# Shaping an antibody against a bacterial PD(D/E)XK protein

A tyrosine on a helix is the landmark of this site on a bacterial PD(D/E)XK endonuclease domain-containing protein. Hydrophobic residues and lysines share its helix, and mixed charges lie alongside. The binder is an antibody Fv. All structures and binding effects here are computed, and none has been measured.

Target: MDHHTKTEGDLGVLKAQVDLYTKGYMILLPHTEHAPFDLVIYKNGVFKRVQVKYREVSSKEILEIRFRSVYSNTKGIVSTDVNKDEIDVYCVYCPNTDECYYFNPKKLHNKSLNLRVEIPKNNQLAHIKYASDYREVP

Starting design: VH: EVQLVQSGAEVKKPGASVKVSCKASGYTFTWYLMHWVRQAPGQGLEWIGYILPQFNVITYRRKFQGRVTMTADTSTSTVYMELSSLRSEDTAVYYCARFDPAYLGLAYWGQGTLVTVSS VL: DVQVTQSPSSLSASVGDRVTITCRSSQSLLGFDGKNRLSWYLHKPGKAPQLLIYEASNRASGVPDRFSGSGSGTDFTLTISSLQPEDFATYYCQQNYGFPWTFGQGTKVEIK

Co-folded model of the target and the binder:
């Protein structure tokens, strides 16, 4: 087991819990490890199943949000899509910004989404998506 | 009754460090976020960050990243905020404040600690 | 980061006056739960800040009913219906839409 990867995943879930808690959501954790989500939020009669991922920015200040998992086993490289039927909210914790970002997986049309972590630049205005626009549960 | 009692005023020179303490009582210390907020003379309130003592989960405002360190001592129910490489603009009253989930805000505050940075 | 801006920066008023302070956010603070992530604080020199209003319109415990909050999305208002001597202070709005939390620059309410 990769100790570093497990530690990062745990930190991501803890950061998401704090962020969601301070917004007034009740945090519900699955009792077993078989759940397709990391946590459930509840407020005002509404439940949302949340999956949390840990993602660092690239060297170009881009946060890539991937909706496909990639791993290795004894048979080679395996790539699987995020299970959109089991997840209401996709949360990405970025350690570089120390912020959580929230997405509706059912409204994501590509296998990945690139977000600029805000840098004061004036040369590219069109088609730029900023991570700061994804701070609230959709 | 929730109480937050801070350490006394400090006078520092530029380039030094300061460590402010906040001793908590009247609640389960590890279960609640402790925030730090400051006010420079003639200025408004400025959020610095938080610590959750139970898991040592910490977020700093980016402008303080690299100069601020928050720690918690669960045996004494005390949170510390250390600010290094002090500048004159760090002169401020520093407050600890506990998040209250019933009001989704900072309902309990320490008395404040004046930190003065002068040549 | 989400910024909040208050108006006015200061005002003078007499005991018994109705006082209104506005706060504008750089983006909507409305969550999917129908709640706005905005709080109001009162701060007097030499005292700790005091939470007055949360979720834009809810009074914290022990806050007199002369204090009320309203607004949604990007525009919010704190109203003091009949100013009392203890209400002369600086008032701050604060967003908790996300970290970093940010405060408005403050509105100083002074005796006329």
């Amino acid at each position: 087991m990769d100790h570093h990867t497990k530690t990062e995943g745990d930190l991501g879930v803890l950061k998401a819990q704090v962020d969601l808690y301070t917004k007034g959501y009740m945090i519900l954790l699955p009792h077993t490890e078989h759940a397709p989500f990391d946590l459930v939020i509840y407020k005002n009669g509404v439940f949302k199943r949340v999956q949390v991922k840990y993602r660092e920015v690239s060297s170009k200040e881009i946060l890539e949000i991937r909706f496909r998992s990639v791993y290795s086993n004894t048979k080679g490289i395996v790539s699987t899509d995020v299970n959109k039927d089991e997840i209401d909210v996709y949360c990405v914790y970025c350690p570089n910004t120390d912020e959580c970002y929230y997405f509706n997986p059912k409204k994501l049309h590509n296998k990945s989404l690139n977000l600029r972590v805000e840098i004061p630049k004036n040369n590219q205005l069109a088609h730029i998506k900023y991570a700061s626009d994804y701070r609230e549960v959709p | 009754e929730v109480q937050l009692v801070q350490s006394g005023a400090e006078v520092k020179k530029p380039g030094a460090s300061v460590k402010v303490s906040c001793k908590a009582s009247g609640y389960t210390f590890t279960w609640y976020l402790m925030h730090w907020v400051r006010q420079a003379p003639g200025q408004g309130l400025e959020w610095i960050g938080y610590i959750l003592p139970q898991f040592n989960v910490i977020t700093y405002r980016r402008k303080f990243q690299g100069r601020v360190t928050m720690t918690a001592d669960t045996s004494t129910s005390t949170v510390y905020m250390e600010l290094s490489s002090l500048r004159s603009e760090d002169t401020a009253v520093y407050y600890c404040a506990r998040f209250d989930p019933a009001y989704l805000g900072l309902a309990y505050w320490g008395q404040g600690t004046l930190v003065t940075v002068s040549s | 980061d989400v910024q909040v801006t208050q108006s006015p920066s200061s005002l003078s008023a007499s005991v018994g006056d109705r006082v209104t302070i506005t706060c504008r956010s750089s983006q909507s603070l409305l969550g999917f739960d129908g709640k706005n992530r905005l709080s109001w604080y009162l701060h007097k020199p030499g005292k700790a800040p005091q939470l007055l209003i949360y979720e834009a319109s809810n009074r914290a415990s022990g806050v007199p009913d002369r204090f009320s909050g309203s607004g949604s999305g990007t525009d919010f208002t704190l109203t003091i219906s009949s100013l009392q001597p203890e209400d002369f202070a600086t008032y701050y709005c604060q967003q908790n839409y996300g970290f970093p939390w940010t405060f408005g620059q403050g509105t100083k309410v002074e005796i006329k």

Numbering is sequential along each chain. Binder residues are marked VH or VL, and unmarked residues belong to the target. Initially, VH covers L14, V18 and the landmark Y21, while VL reaches toward K43, R135 and E136. This design is the current lead until a variant beats it.

## The helix and its charged flank

Q: Does VH Y50D + VL F99L make this design a better binder?

A: No, a far worse one is predicted. VH Y50 in CDR-H2 rests against V18, while VL F99 in CDR-L3 touches T22 and hydrogen-bonds through its backbone to R135. The variant has no reliable pose. Burying aspartate beside valine is probably costly, but neither mutation is tested alone. Both are dropped.

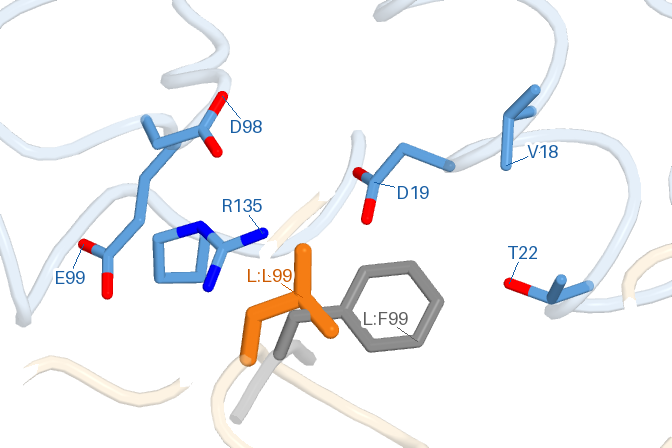
VL F99L is laid onto the earlier pose, with the old side chain gray, the new one orange, and target residues including T22 and R135 blue. The close-ups each come from a single predicted structure, whose polar contacts are dashed; the description keeps to bonds found in a majority of the models.

Q: Is VH F55A + VL G31L + VL F32T + VL G98R worse at binding than the current lead?

A: No, it is predicted to be better, and it becomes the lead. The pose shifts. In CDR-L1, VL F32 lay against Y25, V46, K48 and V137; the smaller, polar VL T32 instead hydrogen-bonds to E136 through side chain and backbone. VL L31 also presses against E136, which glycine only grazed.

In CDR-L3, VL R98 replaces a glycine that made little contact, forming a salt bridge with E99 and lying against R135 despite their like charges. VH A55 keeps the CDR-H2 contact with L14. Better pairing with the glutamates plausibly helps, but the credit belongs to the whole set.

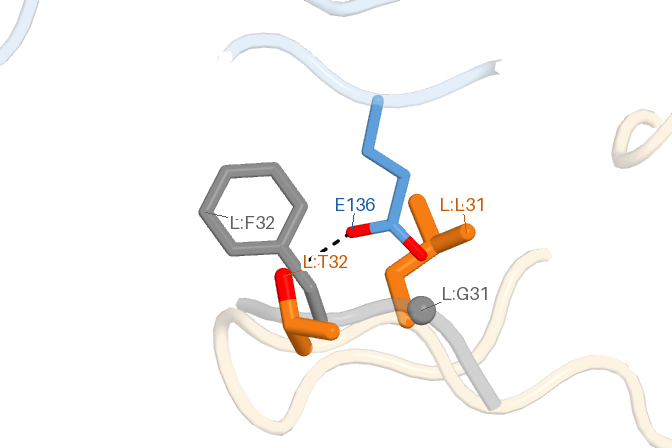
VL F32T and VL G31L appear beside target E136, with the old binder laid onto the new pose.

Q: Rank VL R98E against the current lead: which binds more strongly?

A: The lead, by a wide predicted margin, so arginine stays. The salt bridge gives way to a negative charge facing E99. Packing against R135 disappears, as does the backbone hydrogen bond from VL Y97 to R135. Repulsion likely outweighs the new hydrogen bond between VL Y97 and E136.

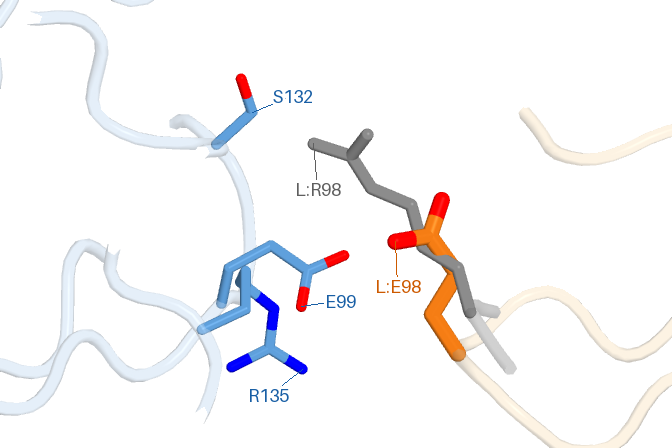
VL R98E is shown with target E99, S132 and R135.

Q: Relative to the current lead, is VH I58Q + VL T32Y + VL Y97Q + VL R98W tighter or looser?

A: Much looser in the prediction, and it is discarded. Every replaced residue makes a polar contact: VH I58 in CDR-H2 with K15, VL T32 with E136, VL Y97 with R135, and VL R98 with E99. Tryptophan cannot form the salt bridge, and the new rings may crowd the site, but without a dependable pose the cause stays open.

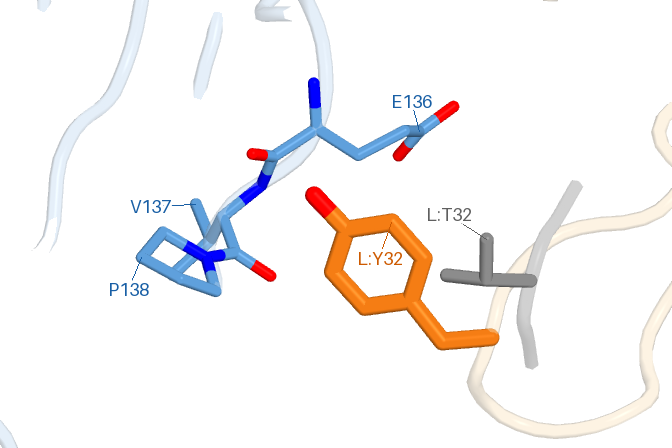
VL T32Y is shown near target E136, V137 and P138.

Q: Assess whether VL D33N + VL Y97W damages binding.

A: It doesn't; predicted binding improves, and both mutations carry forward. VL W97 keeps the backbone hydrogen bond to R135 and spreads its larger ring over K23, R135 and E136, whose carbon stems offer a packing surface.

In CDR-L1, VL N33 gives up the aspartate's salt bridge with K43 and only brushes E136. VL R37 is no longer close to the like charge of K43, and it hydrogen-bonds to the T22 backbone. The added packing may drive the gain, though this round does not separate the mutations.

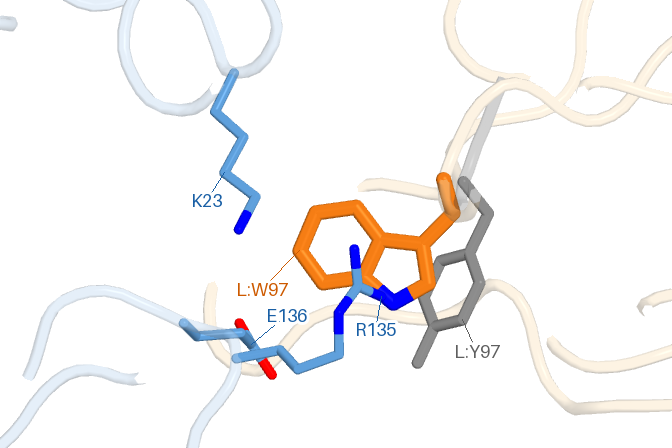
VL Y97W is shown with target K23, R135 and E136.

## The CDR3 loops and their neighbors

Q: Pick the right word for the VH D100L variant's binding: stronger or weaker?

A: Stronger, as modelled, making this the new lead. Neither residue at this CDR-H3 position touches the target consistently. Elsewhere, VH W31 trades a backbone hydrogen bond to Y21 for packing against it. Removing the charge may alter how the loops settle, but the contacts do not clearly explain the gain.

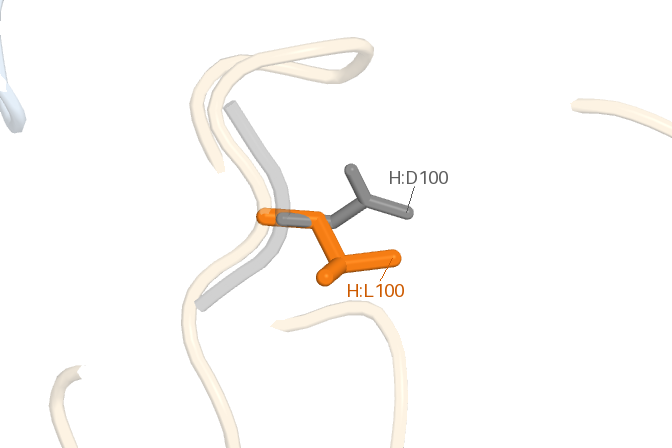
VH D100L is shown with no target residue near enough to draw.

Q: Does VL W97Y + VL R98N make the current lead a better binder?

A: No, it is expected to be far worse and is set aside. No trustworthy pose emerges. The tryptophan that covered K23, R135 and E136 is gone, and short, neutral asparagine cannot form a salt bridge with E99. Since earlier leads carried VL Y97, losing arginine is the likelier main cause.

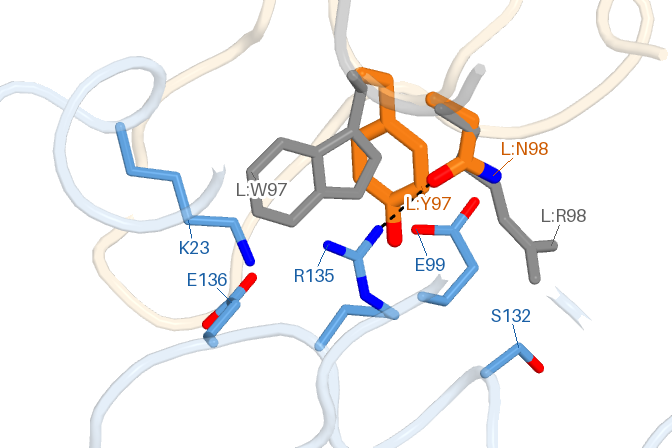
VL W97Y and VL R98N are shown with target residues including K23, E99, R135 and E136.

Q: Is VH W31N + VH L52V + VL L31F + VL R98K worse at binding than the current lead?

A: Yes, far worse by prediction, so the lead stands. VH W31 in CDR-H1 covers Q17 and Y21, whereas asparagine hardly reaches Y21. Shortening VH L52 in CDR-H2 nearly removes its contact with V18.

VL F31 adds contact with K23, while VL W97 loses its packing on K23 and E136. VL K98 preserves the E99 salt bridge. Lost packing therefore seems the likely cost, despite new contacts to Y21 from VH Y32 and VH F99.

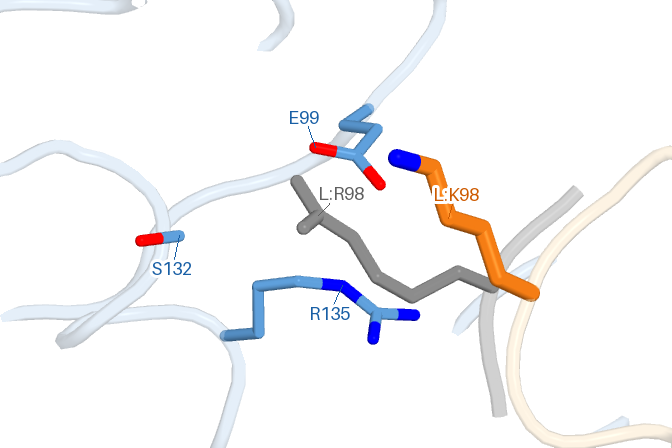
VL R98K is shown beside target E99, S132 and R135.

Q: Rank VH P101V against the current lead: which binds more strongly?

A: The lead is predicted to bind more strongly and is kept. Valine maintains this CDR-H3 position's contact with Y21 and adds G24, but VH Y50 loses a hydrogen bond to K15. Proline's rigidity may be worth more than the extra contact.

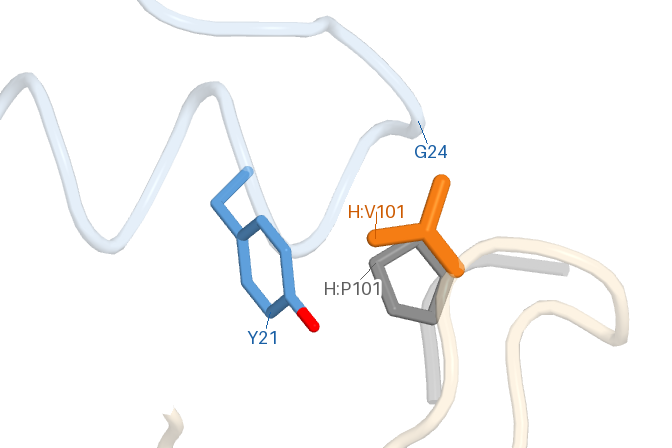
VH P101V is shown with target Y21 and G24.

Q: Relative to the current lead, is VL W97K a tighter or a looser binder?

A: Far looser, as computed, so tryptophan remains. Lysine makes no lasting contact where the ring met K23, R135 and E136, and the bond from VH Y50 to K15 is lost too. A flexible positive chain probably suits the neighborhood of K23 and R135 poorly.

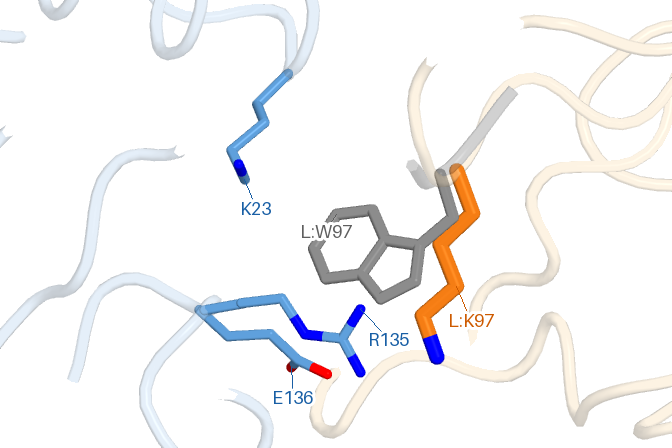
VL W97K is shown among target K23, R135 and E136.

Q: Assess whether VL R98G damages binding.

A: It does; predicted binding suffers greatly, and the mutation is dropped. Glycine has no side chain to pair with E99 or lean on R135, and the variant finds no convincing pose. The starting design managed with glycine here, which suggests that the remodelled interface has come to depend on arginine.

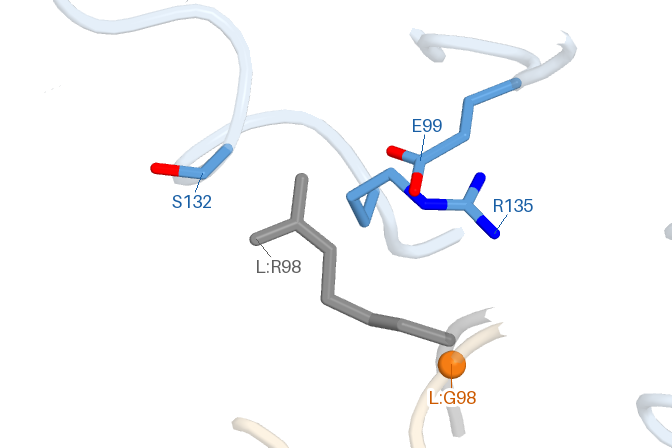
VL R98G is shown near target E99, S132 and R135.

## VH along the helix

Q: Which word fits the binding of VH L33V + VH P101Y + VH L104D + VL L31V: stronger or weaker?

A: Weaker, by a large computed margin, leaving the lead unchanged. In the lead, VH L33 in CDR-H1 meets V18 and Y21, VH P101 meets Y21, VH L104 in CDR-H3 meets K23, and VL L31 meets E136. The variant cannot be placed reliably. Shorter side chains and the loss of proline could all spoil the fit, so none can be singled out.

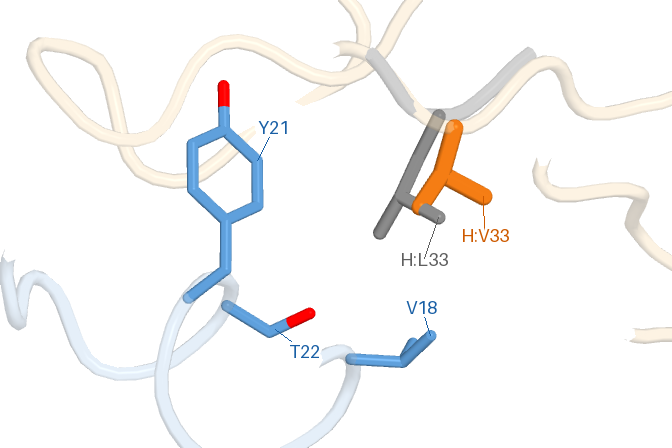
VH L33V is shown with target V18, Y21 and T22.

Q: Does VH I58P make the current lead a better binder?

A: No, the prediction is far worse, and isoleucine stays. The backbone hydrogen bond to K15 dwindles to a glancing touch. VH Y50 also loses its bond to K15, VH V57 its packing on L14, and VH W31 its packing on Y21. Proline's ring probably distorts the CDR-H2 backbone, with effects that spread along the helix.

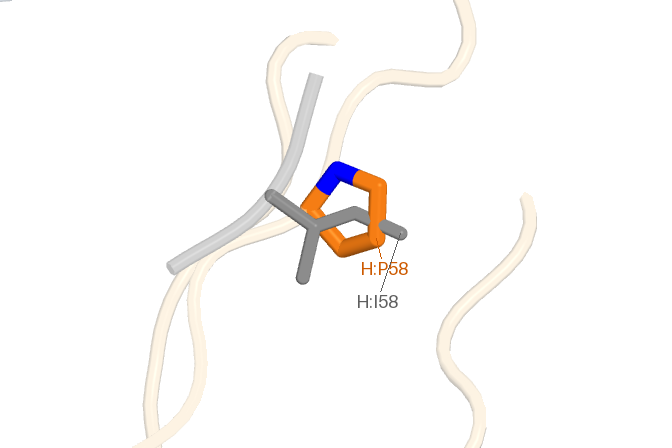
VH I58P is shown without target residues, as none is close enough to draw.

Q: Is VH F99L worse at binding than the current lead?

A: Yes, it is modelled as much worse and is not kept. VH F99 in CDR-H3 sits against Y21 and T22, and with leucine there is no credible pose. Both side chains are hydrophobic, so the size and flat face of the ring appear to matter.

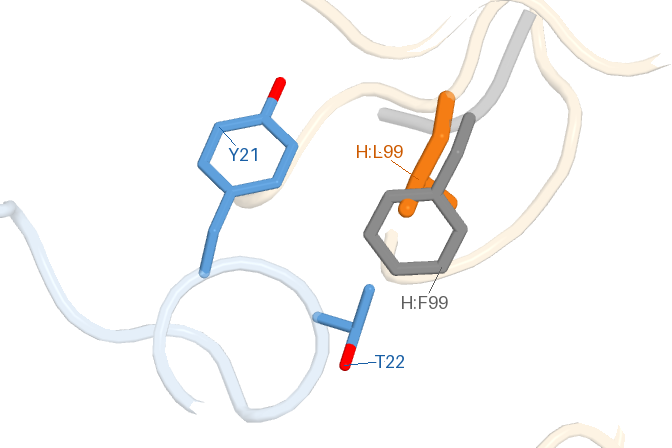
VH F99L is shown beside target Y21 and T22.

Q: Rank VH Y32A + VH I58E against the current lead: which binds more strongly?

A: Neither; their predicted binding looks about equal, and the lead is retained. VH Y32 in CDR-H1 has no persistent contact, and alanine only skims Y21, although VH W31 loses its packing there. VH E58 keeps the backbone hydrogen bond to K15. Set beside the proline result, this suggests that backbone shape matters more here than side-chain identity.

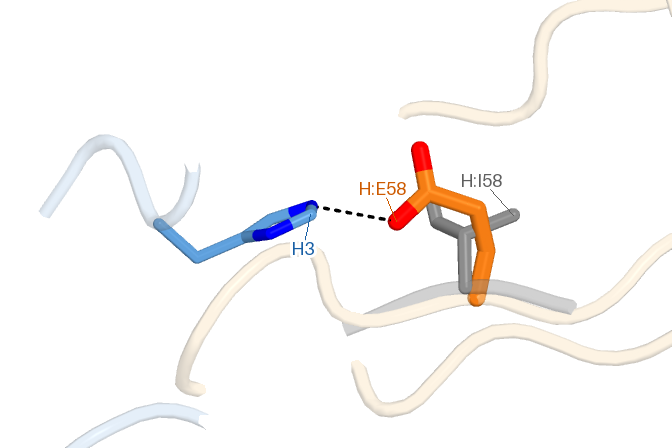
VH I58E is shown with the target's histidine H3.

## The whole interface

The best design carries VH F55A + VH D100L + VL G31L + VL F32T + VL D33N + VL Y97W + VL G98R. It is predicted to bind far better than the start, and its interface is modelled with confidence.

Final design: VH: EVQLVQSGAEVKKPGASVKVSCKASGYTFTWYLMHWVRQAPGQGLEWIGYILPQANVITYRRKFQGRVTMTADTSTSTVYMELSSLRSEDTAVYYCARFLPAYLGLAYWGQGTLVTVSS VL: DVQVTQSPSSLSASVGDRVTITCRSSQSLLLTNGKNRLSWYLHKPGKAPQLLIYEASNRASGVPDRFSGSGSGTDFTLTISSLQPEDFATYYCQQNWRFPWTFGQGTKVEIK

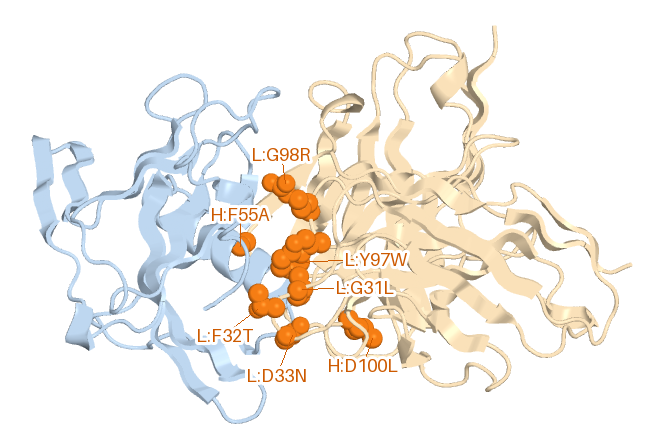
The final complex shows the target in pale blue and the binder in pale orange, with side chains that differ from the start as orange spheres.

Along the helix, the predictions favor hydrophobic cover for V18, Y21 and T22. Single mutations support an aromatic ring at VH F99 and proline at VH P101, while the case for bulky VH W31, VH L33, VH Y50 and VH L52 rests on combined changes. VH position 58 needs a backbone able to bond to K15, and leucine is preferred to aspartate at VH position 100 despite making no steady contact.

On the charged flank, they favor VL R98 paired with E99 and a broad ring at VL W97 across K23, R135 and E136. Hydrophobic VL L31 and small, polar VL T32 engage E136, though their separate contributions are unknown. The predictions argue against glutamate or glycine at VL position 98, lysine at VL position 97, proline at VH position 58, and shrinking the side chains that cover V18 and Y21.